Shaping a minibinder against a Stenotrophomonas maltophilia acyl-CoA dehydrogenase

The starting design is a helical minibinder of 74 residues, modelled against a largely helical site on an acyl-CoA dehydrogenase from Stenotrophomonas maltophilia.

Target sequence: MTTPHSPPPRPIQEAPSAAPALDPNSLIAILHAIGAGAAADGQPWPERHHLRSRQMALSDADCALTGQRIVQEILLAAERTRQNGEPEQYVGDRVMEGLVMADLALTAFIHERVRPKD

Starting binder: NAKRIIERLKKFLKSTNDKSVKLAVAVAILGIAVFSLDEEEAEEILEEIEEILEDLGGLSDSIPDFFEFLRRRR

Predicted starting complex, target first:
């Protein structure tokens, strides 16, 4: 009976201009709230993998995918700060570009590990 | 200020034991450094990150690959 638009939320905590969404302390609080990856939920990898190298690649990909969500949460917070905050709170264009590129780097890392190898 | 953000993220990186968080924060620091600092400063940050992460096992070996990916795209 949950609505499709109302998952149990972690409330969005970045009040406009009142909360420095990307000051380092707010960033650290966001990172603390994000759980660990596949190993962090305590569940083993459910697939049976034939090769240890394949299992390690998929584990690394899962780790990076979990971490990529963190980078995207940081990007979202930075954009909301730019929209709603004061200029003193902005991370700046170069920092934003660097975070976007970190997101792309994680994507490339994941893709390289999930696709089949001969 | 990119340097201030990087310093706080480095402190958090040292304090967390979660592999996914460590990887994400490390790659975020490298992205910020490559795109906000000059090349010599970014290389110093890379060395610091490698030192902080040297016990992550196989994932730590990927840190230079992340840096190279970022540097090529600068």
């Amino acid at each position: 009976m949950t609505t499709p638009h109302s998952p149990p939320p972690r409330p969005i905590q970045e009040a406009p201009s009142a909360a420095p969404a990307l000051d380092p302390n707010s960033l650290i609080a966001i990172l603390h709230a994000i759980g660990a990856g596949a190993a962090a939920d305590g569940q083993p990898w459910p697939e049976r993998h034939h090769l240890r190298s394949r299992q390690m690649a998929l584990s690394d990909a899962d780790c990076a995918l979990t971490g990529q969500r963190i980078v995207q949460e940081i990007l979202l917070a930075a954009e909301r700060t730019r929209q709603n905050g004061e200029p003193e709170q902005y991370v700046g264009d170069r920092v934003m570009e660097g975070l976007v590129m970190a997101d792309l780097a994680l994507t490339a890392f994941i893709h390289e590990r999930v696709r089949p190898k001969d | 200020n990119a340097k201030r953000i990087i310093e706080r993220l480095k402190k958090f990186l040292k304090s967390t034991n979660d592999k996914s968080v460590k990887l994400a924060v490390a790659v975020a620091i490298l992205g910020i450094a490559v795109f906000s600092l000059d090349e010599e400063e970014a290389e110093e940050i890379l060395e610091e990150i490698e030192e902080i992460l040297e016990d992550l096992g196989g994932l730590s070996d990927s840190i230079p690959d992340f840096f190279e990916f970022l540097r090529r795209r600068r």

The binder's second helix runs across the site, with Lys19, Ser20, Leu23 and Ala24 over the target's Cys63 to Gly67, and Val27, Ile32 and Phe35 along its Val95 to Leu106. From the fourth helix, Leu59 reaches the target's Asp60, Cys63 and Phe109, while Phe66, Phe69, Leu70 and Arg73 cover its Met101 to Phe109. Ile5, on the first helix, rests against the target's Val91 and Val95.

Every structure and outcome here comes from computational prediction, and none has been confirmed by experiment. Mutations always refer to the binder, and each variant is built on and compared with the current lead, initially the starting design.

The variant I5S/D18N/L59Y ranks far worse. The binder can no longer be placed reliably on the target. Serine removes the hydrocarbon that Ile5 offered to two target valines, and tyrosine adds bulk near the target's Cys63 and Phe109, while Asp18, in a loop, had no steady contact to lose. The individual effects cannot be separated.

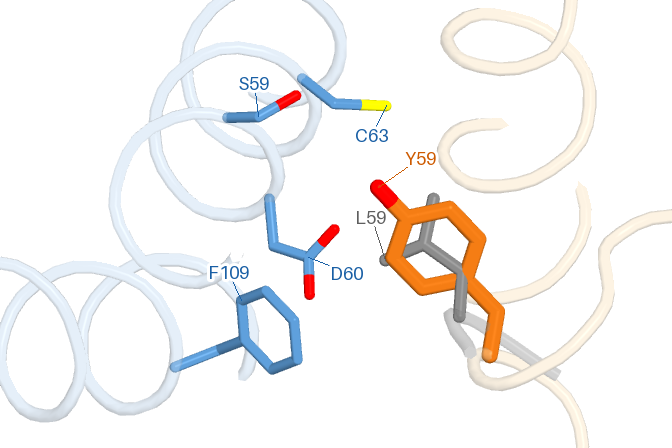
L59Y is overlaid on the earlier pose near the target's Asp60, Cys63 and Phe109, with the old side chain gray, the new one orange and target residues blue. Each close-up shows one of several predicted models, with close polar atoms joined by dashes; only those that persist from model to model count as bonds in the text.

I5V/S20T/F66L also ranks far worse, and its position on the target is uncertain. The mutations look conservative, but two shrink hydrophobic side chains at the interface. The other adds a methyl branch to Ser20, which hydrogen-bonded to the backbone of the target's Cys63, where there may be little spare room.

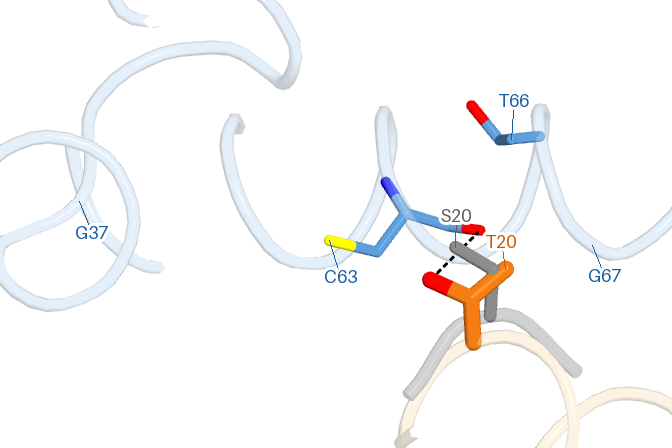
S20T is shown with the target's Cys63, Thr66 and Gly67.

With F66W alone, the design ranks far worse. Phenylalanine lay against the target's Ala105, Leu106 and Phe109, whereas tryptophan keeps only Phe109. The larger ring probably cannot settle into the same space, so extra hydrophobic surface brings less contact.

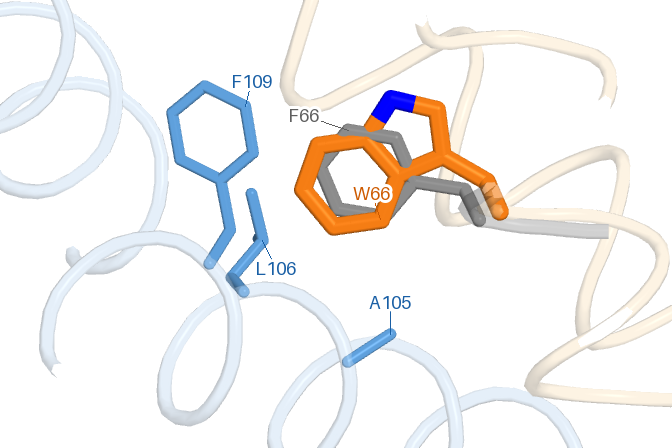
F66W is shown beside the target's Ala105, Leu106 and Phe109.

Combining I5N/D18S/S20K gives a variant that ranks far worse. No dependable binding arrangement emerges. Asparagine brings a polar amide to the target's valine patch, and lysine puts a long, charged chain where a small serine met the target's Cys63 and Thr66. Either could matter, and the loop mutation is not tested separately.

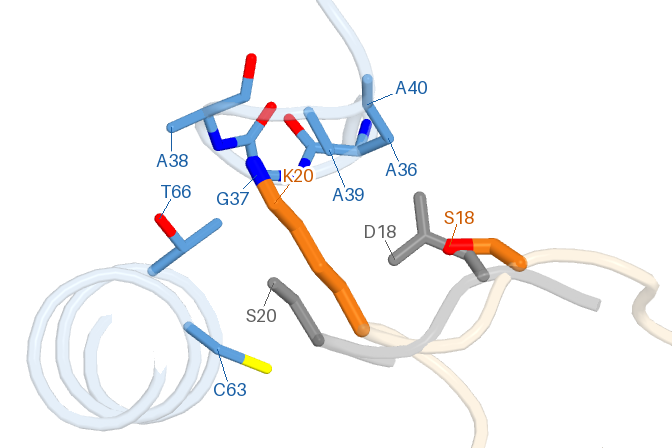
S20K and D18S are overlaid on the earlier pose near the target's Ala36 to Ala40, Cys63 and Thr66.

F66L by itself ranks about the same as the current lead and is not kept. Leucine holds the target's Ala105 and Phe109 but loses Leu106. Elsewhere, the binder's Ser62 gains a hydrogen bond to Arg113 and its Leu70 reaches Ala105, while its Leu59 leaves Cys63. These shifts may balance out, and an aromatic ring appears dispensable at position 66.

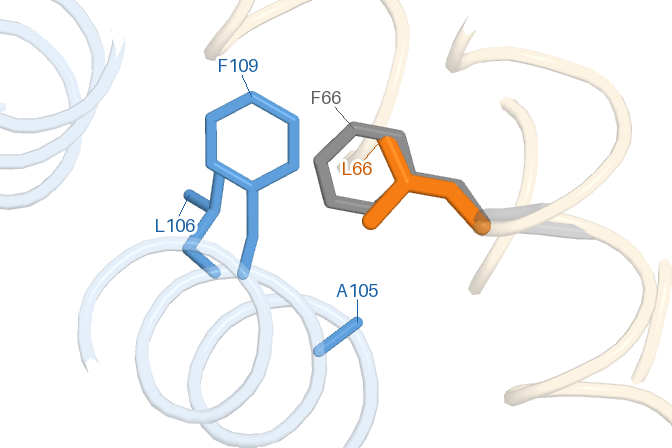
F66L is shown with the target's Ala105, Leu106 and Phe109.

The combination L9F/F66M/L70F ranks far worse. Phe9, at a previously uninvolved position, only grazes the target's Ile74, and Met66 retains just Phe109. Phe70 spreads from Met101 onto Ala102 and Ala105, and the binder's Ser62 bonds to Arg113, but its Phe69 loses Ala108. As with tryptophan, losing both Ala105 and Leu106 at position 66 accompanies a large drop, although here the cause is not isolated.

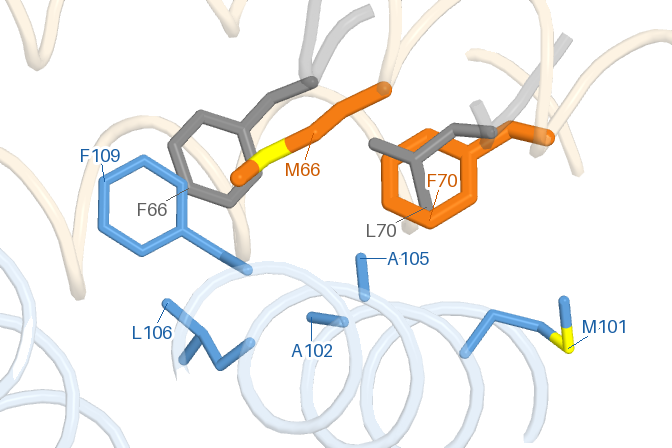
F66M and L70F are shown against the target's Met101, Ala102, Ala105, Leu106 and Phe109.

S20G/S36A/F69W ranks better and becomes the current lead. Gly20 gives up the serine's hydrogen bond and lightly brushes the target's Cys63 and Gly67. Ala36 rests against Arg94, which serine only skimmed, and Trp69 adds Met101 to the Leu104, Ala105 and Ala108 that phenylalanine covered. Smaller residues on the second helix and a broader ring on the fourth plausibly improve the fit, but the credit belongs to the set.

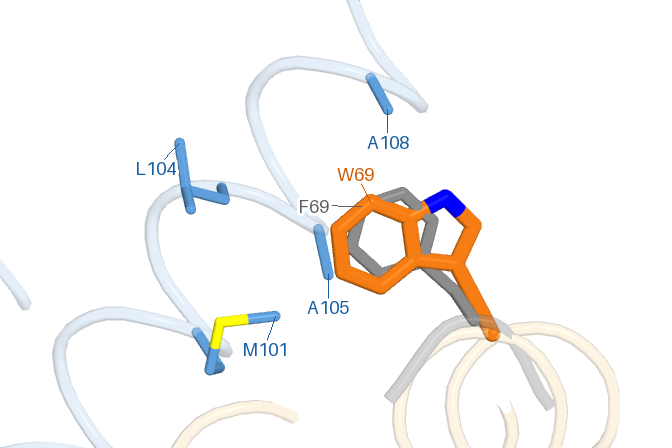
F69W is shown over the target's Met101, Leu104, Ala105 and Ala108.

V27T ranks worse. Threonine has nearly the shape of valine and touches the same target residues, Ala102 and Leu106. The likely cost is chemical: a hydroxyl replaces a methyl between nonpolar neighbours whose side chains cannot hydrogen-bond to it.

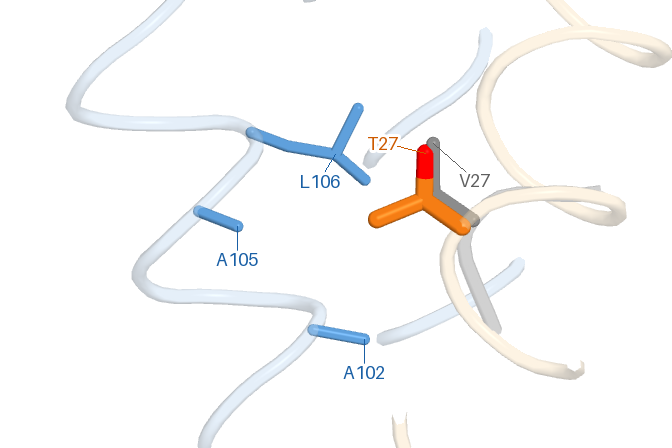
V27T is shown next to the target's Ala102, Ala105 and Leu106.

With F35H, the design again ranks worse. Both rings lie across the target's Glu97, Gly98 and Met101, so the contacts alone do not explain the drop. Histidine is smaller and more polar, and probably covers the flat surface at Gly98 less well.

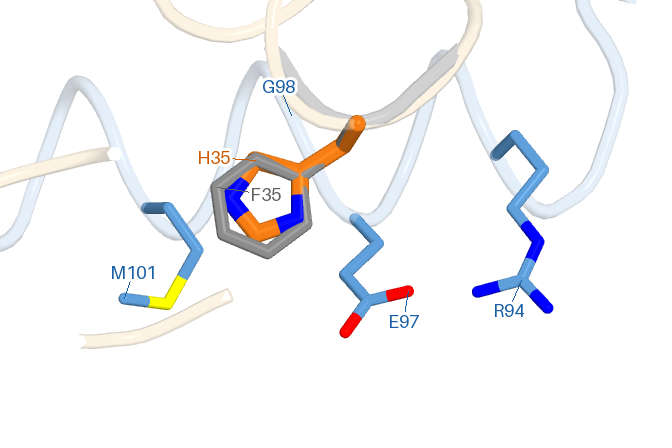
F35H is shown with the old binder overlaid on the new pose, near the target's Arg94, Glu97, Gly98 and Met101.

The variant A24I/L59R/R73N ranks far worse. Its placement becomes unreliable. Ala24 faced the target's Gly67, where helices can approach closely and a branched isoleucine may not fit. Arginine also puts a charge beside the target's Asp60 and Cys63, and asparagine shortens the side chain that reached Met101, leaving several possible causes.

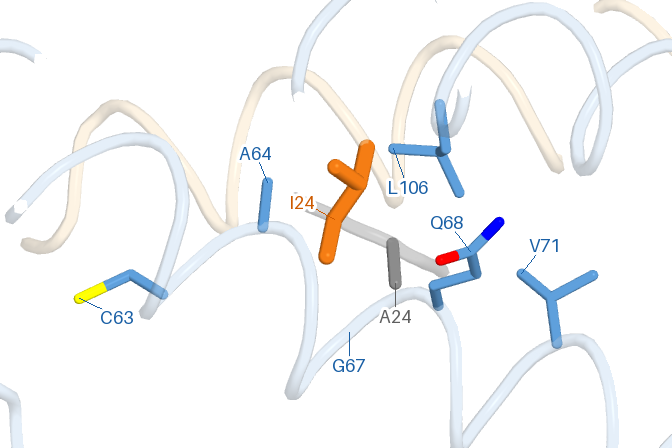
A24I is shown among the target's Cys63, Ala64, Gly67, Gln68, Val71 and Leu106.

I5V leaves the ranking essentially unchanged, and the current lead stays. Valine still meets the target's Val91 and Val95, although the binder's Asn1 loses its hydrogen bond to the Val91 backbone. Since I5V and F66L are each tolerated alone, suspicion in I5V/S20T/F66L falls on the threonine, though the backgrounds differ and mutations can interact.

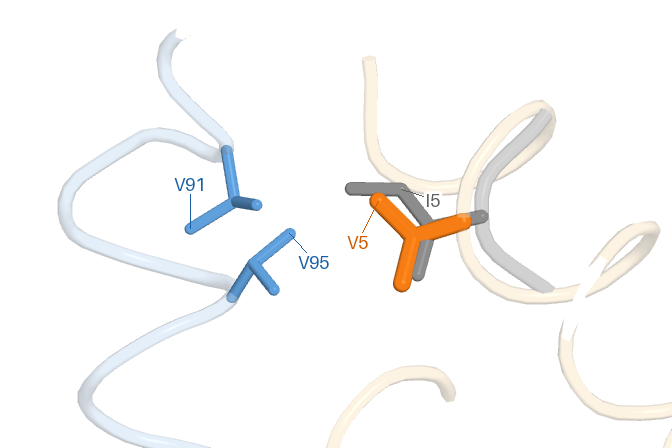
I5V is shown beside the target's Val91 and Val95.

K19D/L23I/A24E ranks far worse, with no trustworthy model of the complex. Aspartate reverses the charge of a residue that just reached the target's Cys63, and isoleucine moves the branch point of a side chain touching Ala64 and Phe109. Glutamate brings both bulk and charge opposite Gly67, a plausible but unproven source of the drop.

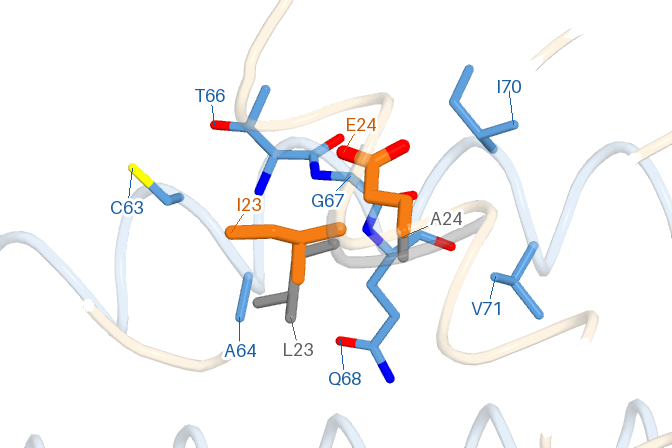
A24E and L23I are overlaid on the earlier pose near the target's Cys63, Ala64, Gly67 and Val71.

For I5T/A24S/A36Y, the ranking is far worse. The prediction again leaves the binder's position in doubt. Hydroxyls arrive at the target's valine patch and opposite its Gly67, while a large ring replaces the alanine beside its Arg94. Buried polarity, crowding or both could be responsible.

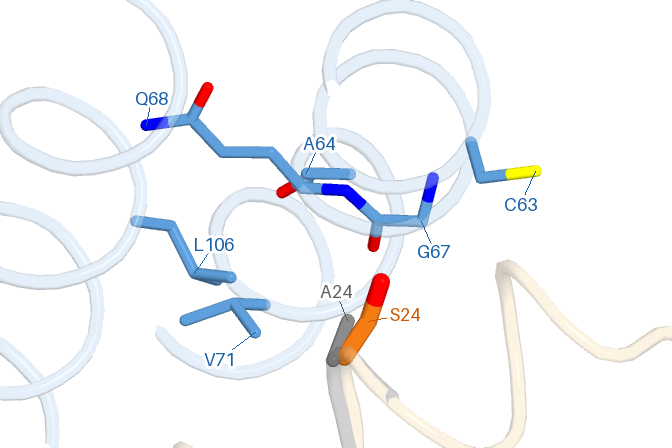
A24S is overlaid on the earlier pose near the target's Ala64, Gly67, Val71 and Leu106.

V25R/F66L/R73L ranks far worse and yields no convincing arrangement. Val25 had only slight contact with the target's Ile70, so arginine might disturb either the interface or the binder's own core. Leucine replaces the long Arg73 beside the target's Met101. F66L was neutral in the starting design, which points tentatively toward the other two mutations.

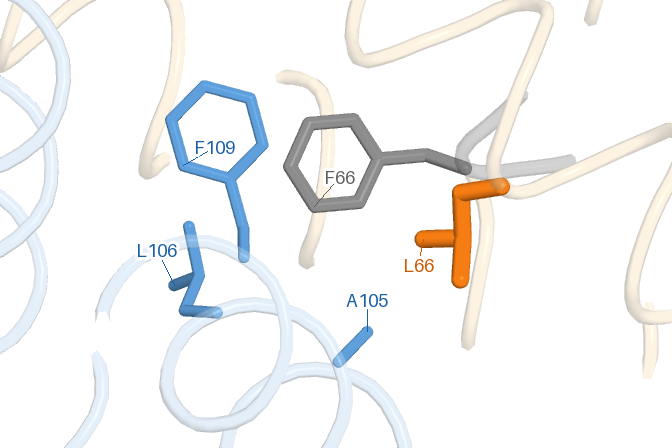
F66L is overlaid on the earlier pose beside the target's Ala105, Leu106 and Phe109.

The single mutation A24G ranks better and is carried forward as the current lead. Alanine pressed against the target's Gly67, whereas glycine only brushes Gly67, Val71 and Leu106. Meanwhile, the binder's Gly20 gains a backbone-to-backbone hydrogen bond with Gly67. Glycine usually costs helix stability, but removing the methyl seems to let these helices draw closer. That reading fits the drops in every variant with a larger residue here.

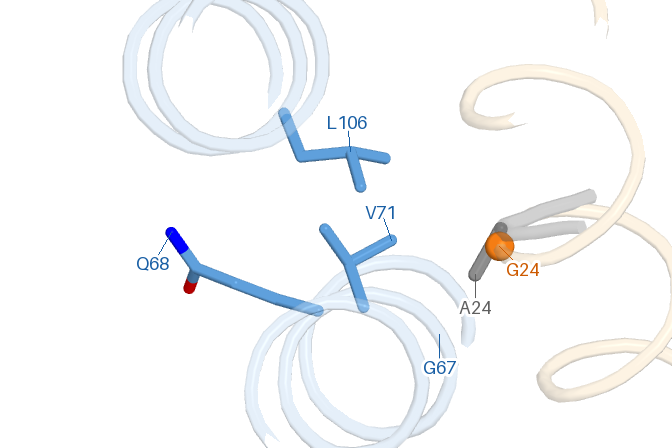
A24G is shown facing the target's Gly67, Gln68, Val71 and Leu106.

A36K ranks far worse. Alanine sat against the target's Arg94, and with lysine the binder has no well-defined placement. Because this mutation stands alone, the effect belongs to position 36, where a long, positive side chain may crowd or repel the arginine.

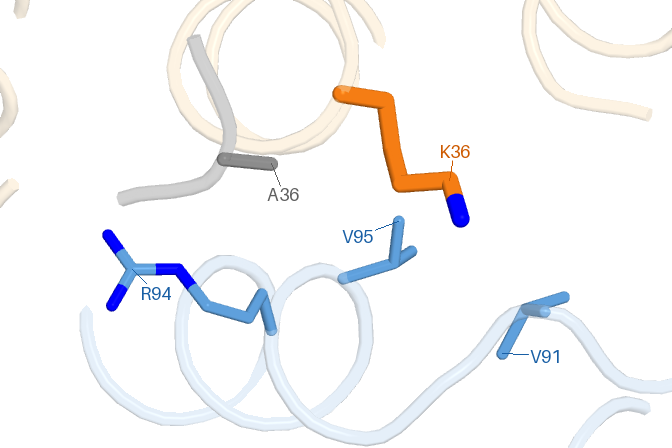
A36K is shown near the target's Val91, Arg94 and Val95.

The variant L23F/A36R/L70M ranks far worse. Yet each new side chain reaches more of the target: Phe23 adds Leu106 and Phe109 to Ala64, Arg36 adds Val95 to Arg94, and Met70 adds Ala102 to Met101 and Ala105. These contacts do not explain the drop. Positive charge beside Arg94 is one candidate, consistent with A36K, and added bulk may also hold the helices apart.

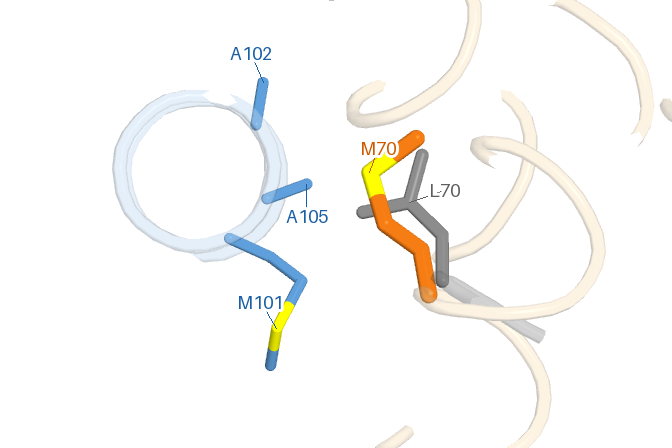
L70M is shown with the target's Met101, Ala102 and Ala105.

The best design overall carries S20G/A24G/S36A/F69W. It ranks better than the starting design, and its interface is predicted with confidence.

Final binder: NAKRIIERLKKFLKSTNDKGVKLGVAVAILGIAVFALDEEEAEEILEEIEEILEDLGGLSDSIPDFFEWLRRRR

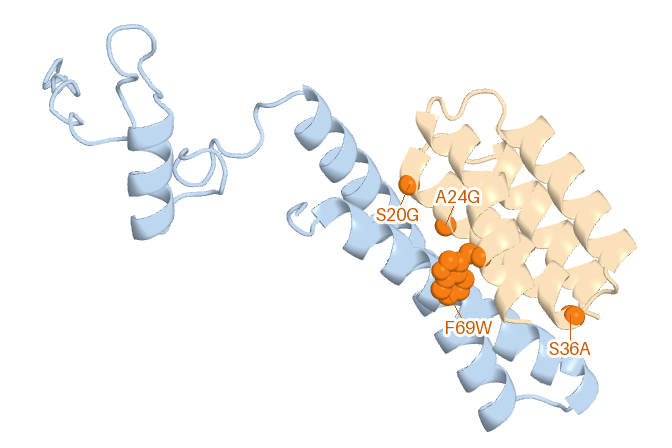
The final complex is shown with the target pale blue, the binder pale orange and the side chains that differ from the start as orange spheres.

For this target, the predictions favor a close approach between helices, surrounded by well-fitted hydrophobic side chains. Binder positions 20 and 24, facing the target's Gly67, do best as glycines, with direct evidence for position 24. Position 36 suits a small residue such as alanine beside the target's Arg94.

Around these, the predictions prefer nonpolar valine at 27 against the target's Ala102 and Leu106, phenylalanine at 35 over Gly98, and isoleucine or valine at 5 against Val91 and Val95. On the fourth helix, position 66 accepts phenylalanine or leucine against Ala105 and Phe109, while tryptophan at 69 covers Met101 to Ala108, though it was introduced only alongside other mutations. The binder's Leu23, Ile32, Leu59, Leu70 and Arg73 complete the main interface, but none was varied alone.

The choices to avoid, by these predictions, are bulk opposite the target's Gly67, long positive side chains beside its Arg94, polar replacements at binder positions 27 and 35, and tryptophan at 66. Touching more target residues does not by itself make a design rank better.